# Mutating a nanobody against 3-dehydroquinate dehydratase

The target was 3-dehydroquinate dehydratase from Anoxybacillus flavithermus.

Target sequence: MVRFLLLNGPNLNRLGMREPHIYGHTTLAQLEKQLTEFASEYAVELTCYQSNYEGALIDQIHRAESLYDGIIFNPGAFTHYSYALRDAIASIQTPVIEVHISNIHAREPFRHQSVLAPVTAGQIVGLGVNGYRLAILALLDMVEGKGK

Starting nanobody: QVQLQESGGGLVQPGSSLRLSCAASGFEFDKYAMHWVRQAPGKGPEWVSIIGARTGITNYATSVKGRFSISRDNPSKTLYLQMNSLRPEDSAVYYCARRNNHYVDDDGEPDDFAYRGQGTQVTVSS

Here is the predicted structure of the unmutated complex.
Amino acid sequence: MVRFLLLNGPNLNRLGMREPHIYGHTTLAQLEKQLTEFASEYAVELTCYQSNYEGALIDQIHRAESLYDGIIFNPGAFTHYSYALRDAIASIQTPVIEVHISNIHAREPFRHQSVLAPVTAGQIVGLGVNGYRLAILALLDMVEGKGK
Amino acid sequence: QVQLQESGGGLVQPGSSLRLSCAASGFEFDKYAMHWVRQAPGKGPEWVSIIGARTGITNYATSVKGRFSISRDNPSKTLYLQMNSLRPEDSAVYYCARRNNHYVDDDGEPDDFAYRGQGTQVTVSS
Repeated sequence: MVRFLLLNGPNLNRLGMREPHIYGHTTLAQLEKQLTEFASEYAVELTCYQSNYEGALIDQIHRAESLYDGIIFNPGAFTHYSYALRDAIASIQTPVIEVHISNIHAREPFRHQSVLAPVTAGQIVGLGVNGYRLAILALLDMVEGKGK
Repeated sequence: QVQLQESGGGLVQPGSSLRLSCAASGFEFDKYAMHWVRQAPGKGPEWVSIIGARTGITNYATSVKGRFSISRDNPSKTLYLQMNSLRPEDSAVYYCARRNNHYVDDDGEPDDFAYRGQGTQVTVSS
């Protein structure tokens, strides 16, 4: 069975309410519903988790190695300075795709660097909430593998 | 309320075929991936197969791949499992299943297969 974890970091519980010019009007709950229905079309079971707490996100990443075939992770601001999350991702074999709704390279200079990116399977940046759908498809290609 | 009812089980000889059905009601069947899960006496549940909600994309446990075929008919809200080349180790109660929700549970783990029917017994005599 193919199972992915959707992991959303700090302040993503406010999606749809803050800075809609940057993040759009879709709430986190609406996003999660759309993504789980999308995953179900591809015979993928998507499980969702959001936390503002670094330690809770770390614990989910550690558990994911035995529970999930892939992680879709929007780390919020932890992207730019959480070496603890970097080490957590590096400690597991489960592929992680990093997602950002906004184009972080078009924003403040401190947002231009991801300390997580070097230990992820890849990044999807600046494509709005559609970046999450694209991450599901990318993970599906990775774990199902052609010819197997 | 979600209701699932399996049928089509029975006693068969090794090498035989059997087709299971699952009638679904009380939810938007065409929005959910559907599963078959089996449980032999004294063992935990074993995932067997999944079919996507509308694309017909399928996947199988390695123990049944090439022998079992999952299908669905969304207009009739019915799930099927065609079981070919049956073996004694396939003997189990078979359940069609749907996930309860898409969030981690209170222990931080995925909440699997809360919705399933009463099951149908498949027995392959040795």

All structures and binding outcomes here were predicted by a model, not measured.

## Step 1: T55S

Binder T55, in CDR2, rested against target E41 and hydrogen-bonded to its backbone. With T55S built in, the target was predicted to find the nanobody an essentially unchanged partner, and the mutation was not kept. Serine preserved the hydrogen bond but lost the packing, suggesting that threonine's methyl group contributed little.

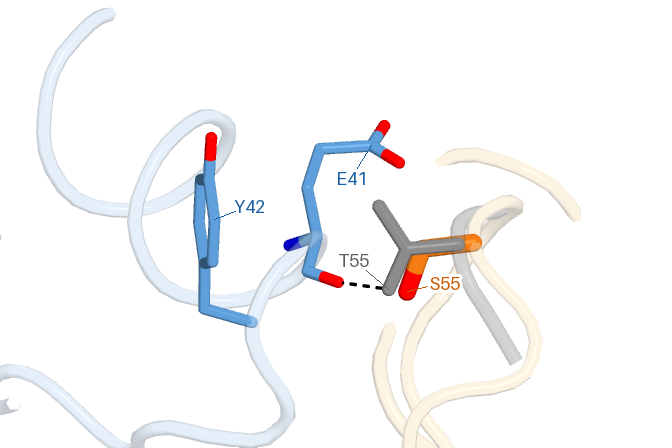
T55S beside target E41 and Y42, with the old side chain gray, the new one orange and target residues blue. The close-ups each come from a single predicted structure, whose polar contacts are dashed; some don't hold up in repeat predictions, and the text doesn't count them.

## Step 2: R54N

Binder R54, also in CDR2, formed a salt bridge with E41 on a target helix. Given R54N, predicted binding rose, and this became the best design so far. Asparagine lay against E41 and made two hydrogen bonds with it, one involving backbone. A short polar group may have fitted better than a long, flexible arginine, since exposed salt bridges often contribute little.

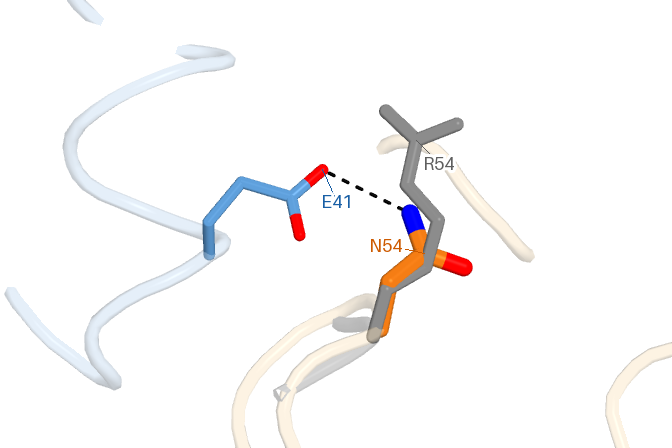
R54N beside target E41.

## Step 3: V104N

In CDR3, binder V104 leaned on Y49 in a target strand. V104N seemed to leave predicted affinity lower, so valine stayed. Asparagine only grazed target C48, and binder I57 and H102 lost their packing with target A43 and T36, respectively. A polar amide was probably a poor substitute for a compact hydrophobic group beside the aromatic ring.

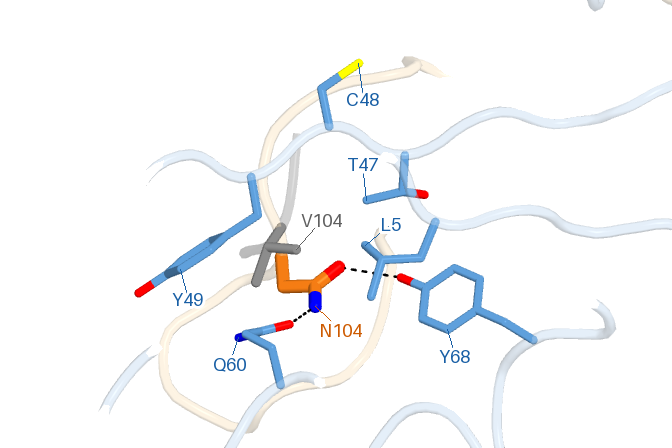
V104N among target residues including T47, C48 and Y49.

## Step 4: I51F and V104W

I51F changed a CDR2 residue that scarcely reached target A43, while V104W replaced the valine against target Y49. With this pair, the nanobody ended up binding far worse in the model, and neither was kept. No reliable bound arrangement emerged. Either larger side chain might have caused crowding, but there were no trustworthy contacts to show it.

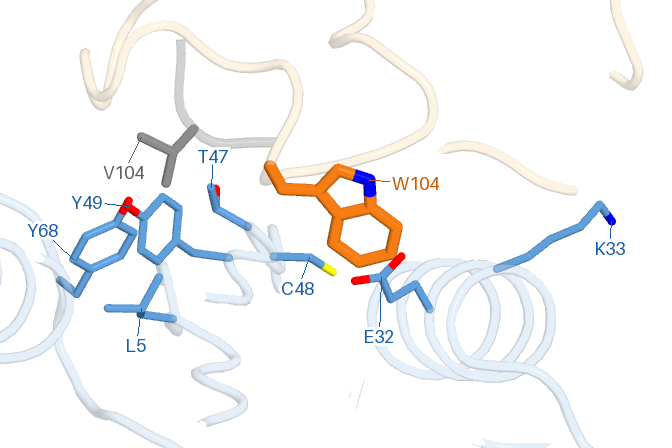
V104W, with the variant laid onto the earlier design's pose, near target T47, C48 and Y49.

## Step 5: Y103F and F113V

Both mutations lay in CDR3. Binder Y103 touched target E32 and C48 and hydrogen-bonded to E32, while binder F113 sat against target M1. The prediction flagged the pair as probably looser than the best design so far, and it was set aside. F103 kept the packing but lacked the hydroxyl for the hydrogen bond, and V113 made no lasting contact. Either loss could have been responsible.

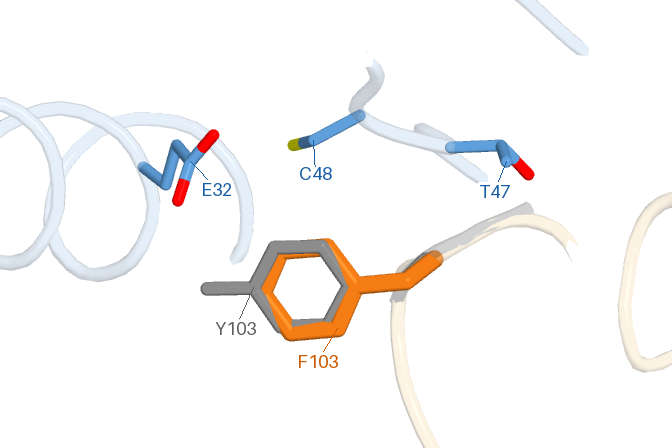
Y103F beside target E32, T47 and C48.

## Step 6: G52F and V104S

Binder G52, in CDR2, only brushed target S40, E41 and A43, and binder V104 lay against target Y49. Together, G52F and V104S compromised predicted affinity and were not kept.

The nanobody shifted, with F52 contacting target S40, A43, V44 and E45, and S104 hardly reaching target Y49 and Q50. New contacts appeared elsewhere, but binder A33, H35 and I50 each lost an existing one. The gains apparently did not repay the disruption, though the two mutations' effects could not be separated.

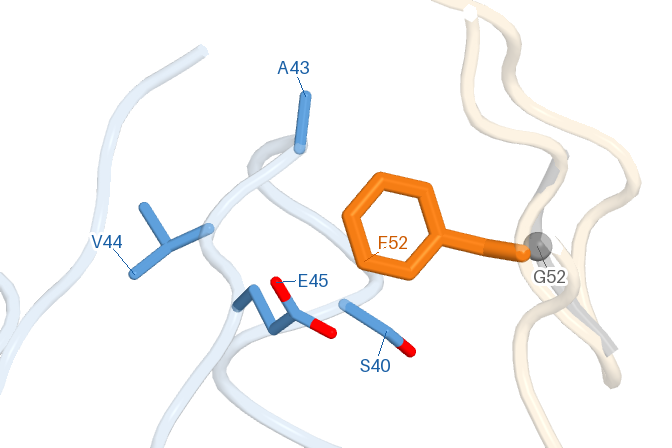
G52F, with the old binder laid onto the new pose, beside target S40, A43, V44 and E45.

## Step 7: R99S

Binder R99, in CDR3, lay along target E45, formed a salt bridge with it and hydrogen-bonded to target T47. With R99S introduced, the target was expected to find a far looser partner, so arginine stayed. Serine managed only a hydrogen bond to E45, and binder H102, Y103 and P110 also lost contacts. Arginine's reach and charge probably anchored the loop to the target strand.

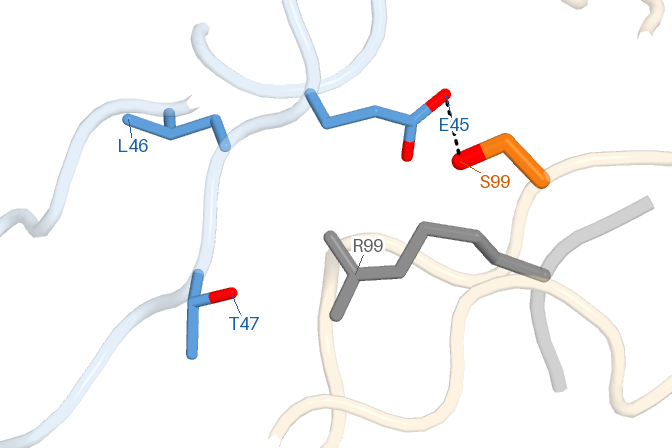
R99S beside target E45, L46 and T47.

## Step 8: V104F

This mutation put an aromatic ring in place of the binder valine that met target Y49. Given V104F, modelled binding dropped sharply, and valine was retained. Phenylalanine still touched Y49, but binder H102 lost its backbone hydrogen bond with target C48 and its contact with T36, and binder Y103 lost its bond to target E32. The extra bulk seemed to displace its neighbours.

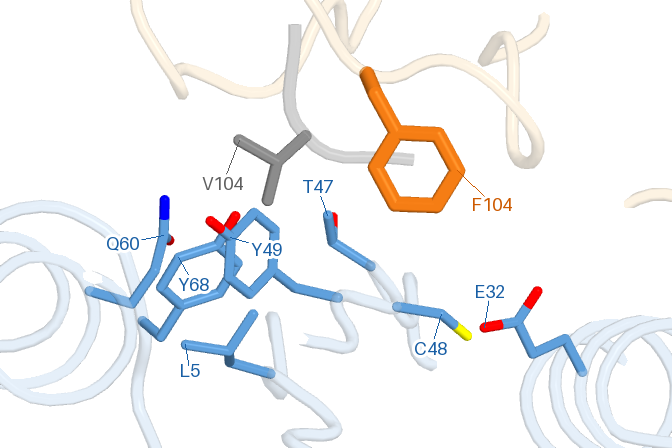
V104F among target residues including E32, C48 and Y49.

## Step 9: I50L

Binder I50, in CDR2, rested on A43 in a target loop. I50L appeared to leave computed affinity far lower and was discarded. The model could not place this variant with confidence, so contacts offered no explanation. Leucine matches isoleucine in size but branches differently, which hinted that shape mattered here.

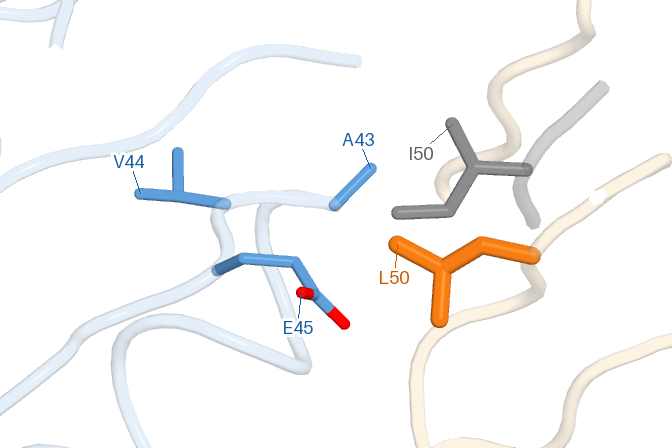
I50L near target A43, V44 and E45.

## Step 10: K31Y and F113I

Binder K31, in CDR1, skimmed target E37 and S40, while binder F113 contacted target M1. As for K31Y with F113I, the nanobody ended up with much worse predicted binding, and neither was carried forward. Y31 remained peripheral, and I113 had no stable contact. Losing M1 was a plausible cause, as in step 5, but position 113 was never changed alone.

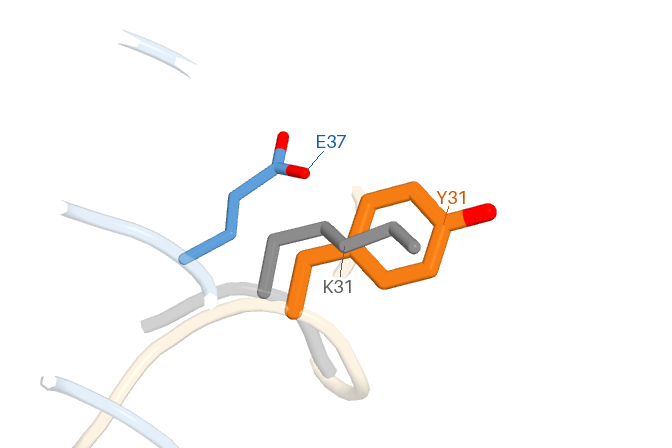
K31Y near target E37.

## Step 11: N54I

Binder N54 engaged target E41 through packing and hydrogen bonds. The model flagged N54I as probably far looser than the best design so far, so asparagine stayed. Isoleucine kept the packing and the backbone hydrogen bond but lost the other bond, and binder I57 and F113 lost touch with target A43 and M1, respectively. A nonpolar side chain probably suited this acidic neighbour poorly.

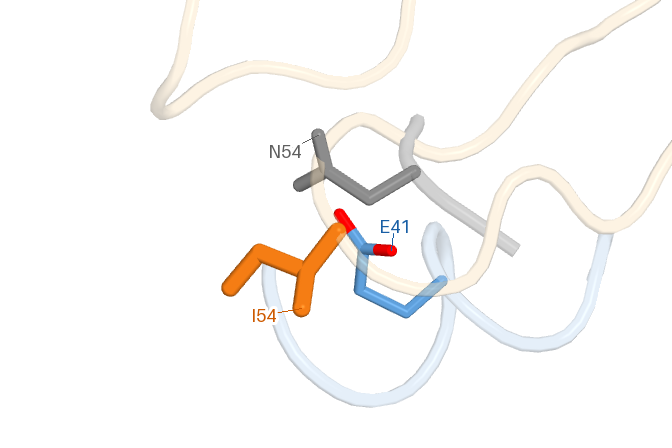
N54I beside target E41.

## Step 12: Y103R

Binder Y103 hydrogen-bonded to E32 on a target helix and lay against both E32 and target C48. The Y103R mutation boosted predicted affinity and joined R54N in the best design so far.

Arginine still rested on E32 and now formed a salt bridge with it. Nearby, binder V104 gained contact with target T47, and binder D106 gained packing and a hydrogen bond with target Y49. Charge pairing and a better seated CDR3 probably outweighed the contacts lost at binder I57 and P110.

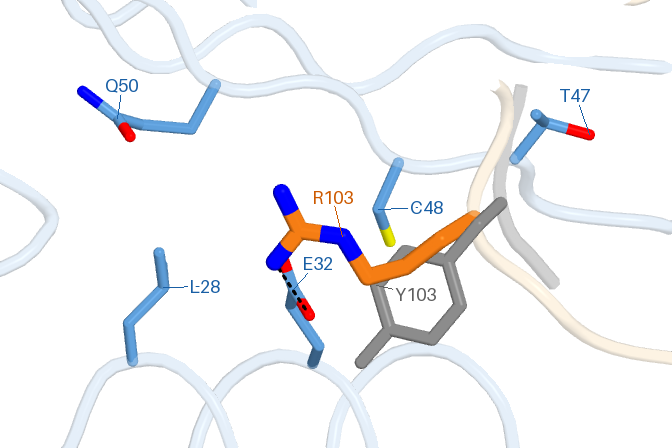
Y103R among target residues including L28, E32 and C48.

## Step 13: T55S and A114G

Binder T55 touched target E41 and bonded to its backbone, whereas binder A114, in CDR3, had no consistent target contact. With T55S and A114G installed, the target was predicted to find a tighter partner, and both entered the best design so far.

S55 kept only the hydrogen bond, G114 made no steady contact, and binder A53 lost its packing with E41, so contacts did not explain the gain. The neutral result in step 1 pointed toward glycine, perhaps through loop flexibility, but A114G was never tested alone.

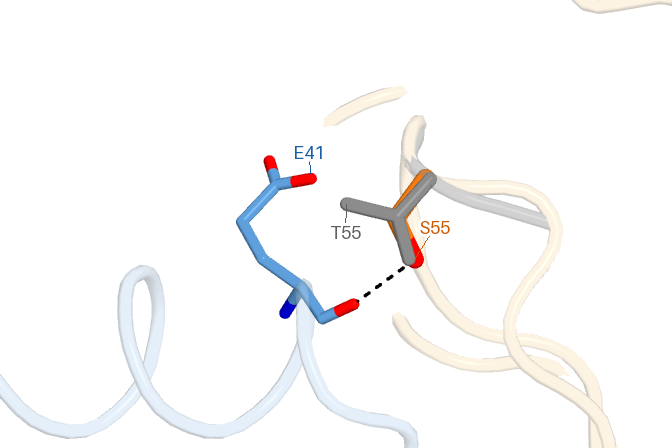
T55S beside target E41.

## Step 14: P110T

Binder P110, in CDR3, sat against target Y68. Given P110T, computed binding fell, and proline stayed. Threonine held no steady contact, and binder D106, E109 and D112 lost contacts with target Q60, L67 and M1, respectively. Proline's rigid ring may have both supplied packing and shaped this stretch of loop.

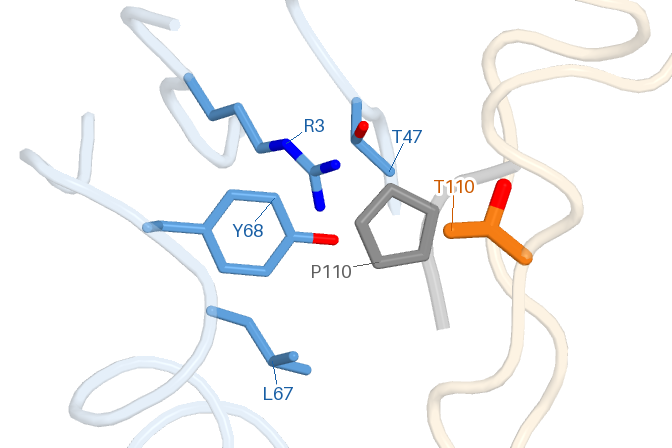
P110T near target R3, T47, L67 and Y68.

## Step 15: A53T

Binder A53, in CDR2, touched target S40, and their backbones shared a hydrogen bond. A53T seemed to leave predicted affinity about where it was and was not adopted. Threonine kept both contacts and added a bond to the backbone of target E41. However, binder N54 lost its hydrogen bonds to E41, and binder K31 left target E37, so gains and losses may have cancelled.

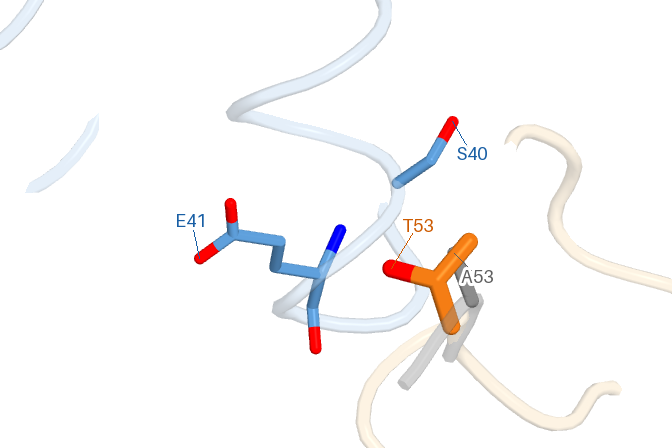
A53T beside target S40 and E41.

## Step 16: D112W

Binder D112, in CDR3, contacted target M1, R3 and E45, forming a salt bridge with R3 but sitting near the like charge of E45. With D112W, the nanobody ended up binding about as well as before in the model, and aspartate stayed. Tryptophan touched the same residues plus target Y68. Added packing and relief from repulsion plausibly offset the lost salt bridge.

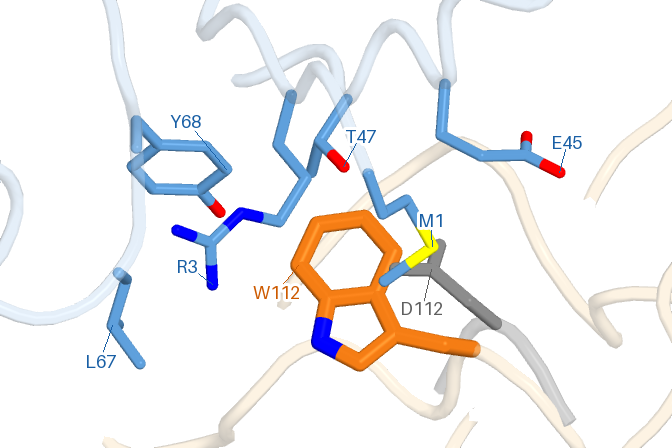
D112W among target residues including M1, R3, E45 and Y68.

## The final design

The best design overall carried R54N, T55S, Y103R and A114G. It was predicted to bind far better than the start, with a confidently modelled interface.

Final sequence: QVQLQESGGGLVQPGSSLRLSCAASGFEFDKYAMHWVRQAPGKGPEWVSIIGANSGITNYATSVKGRFSISRDNPSKTLYLQMNSLRPEDSAVYYCARRNNHRVDDDGEPDDFGYRGQGTQVTVSS

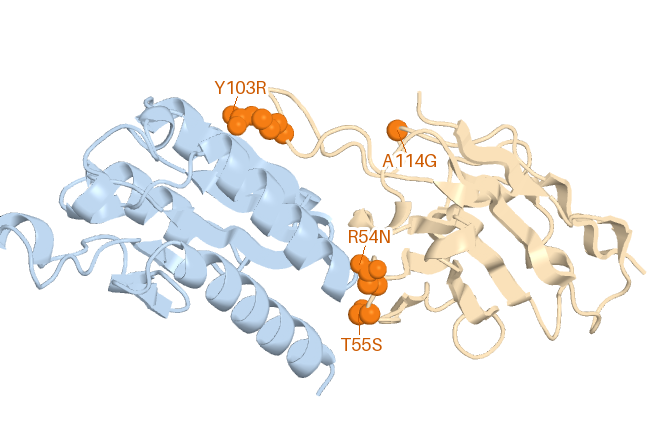
The whole final complex, with the target pale blue, the binder pale orange and side chains that differ from the start as orange spheres.

## What this target wanted from a binder

In CDR3, the predictions favored arginines at binder positions 99 and 103, paired with target E45 and E32. They preferred compact, hydrophobic valine at 104 against target T47 and Y49, with the backbones of binder H102 and V104 bonded to target C48. Proline suited position 110 against target Y68, and, less certainly, phenylalanine suited 113 against target M1.

In CDR2, they favored isoleucine at 50 against target A43 and short, polar asparagine at 54 beside target E41. Serine at 55 was favored together with glycine at 114 in CDR3. Binder position 53 tolerated threonine, and 112 tolerated tryptophan.

The predictions argued against polar or aromatic replacements at 104, serine at 99, threonine at 110, a hydrophobic side chain at 54, and even the seemingly conservative leucine at 50.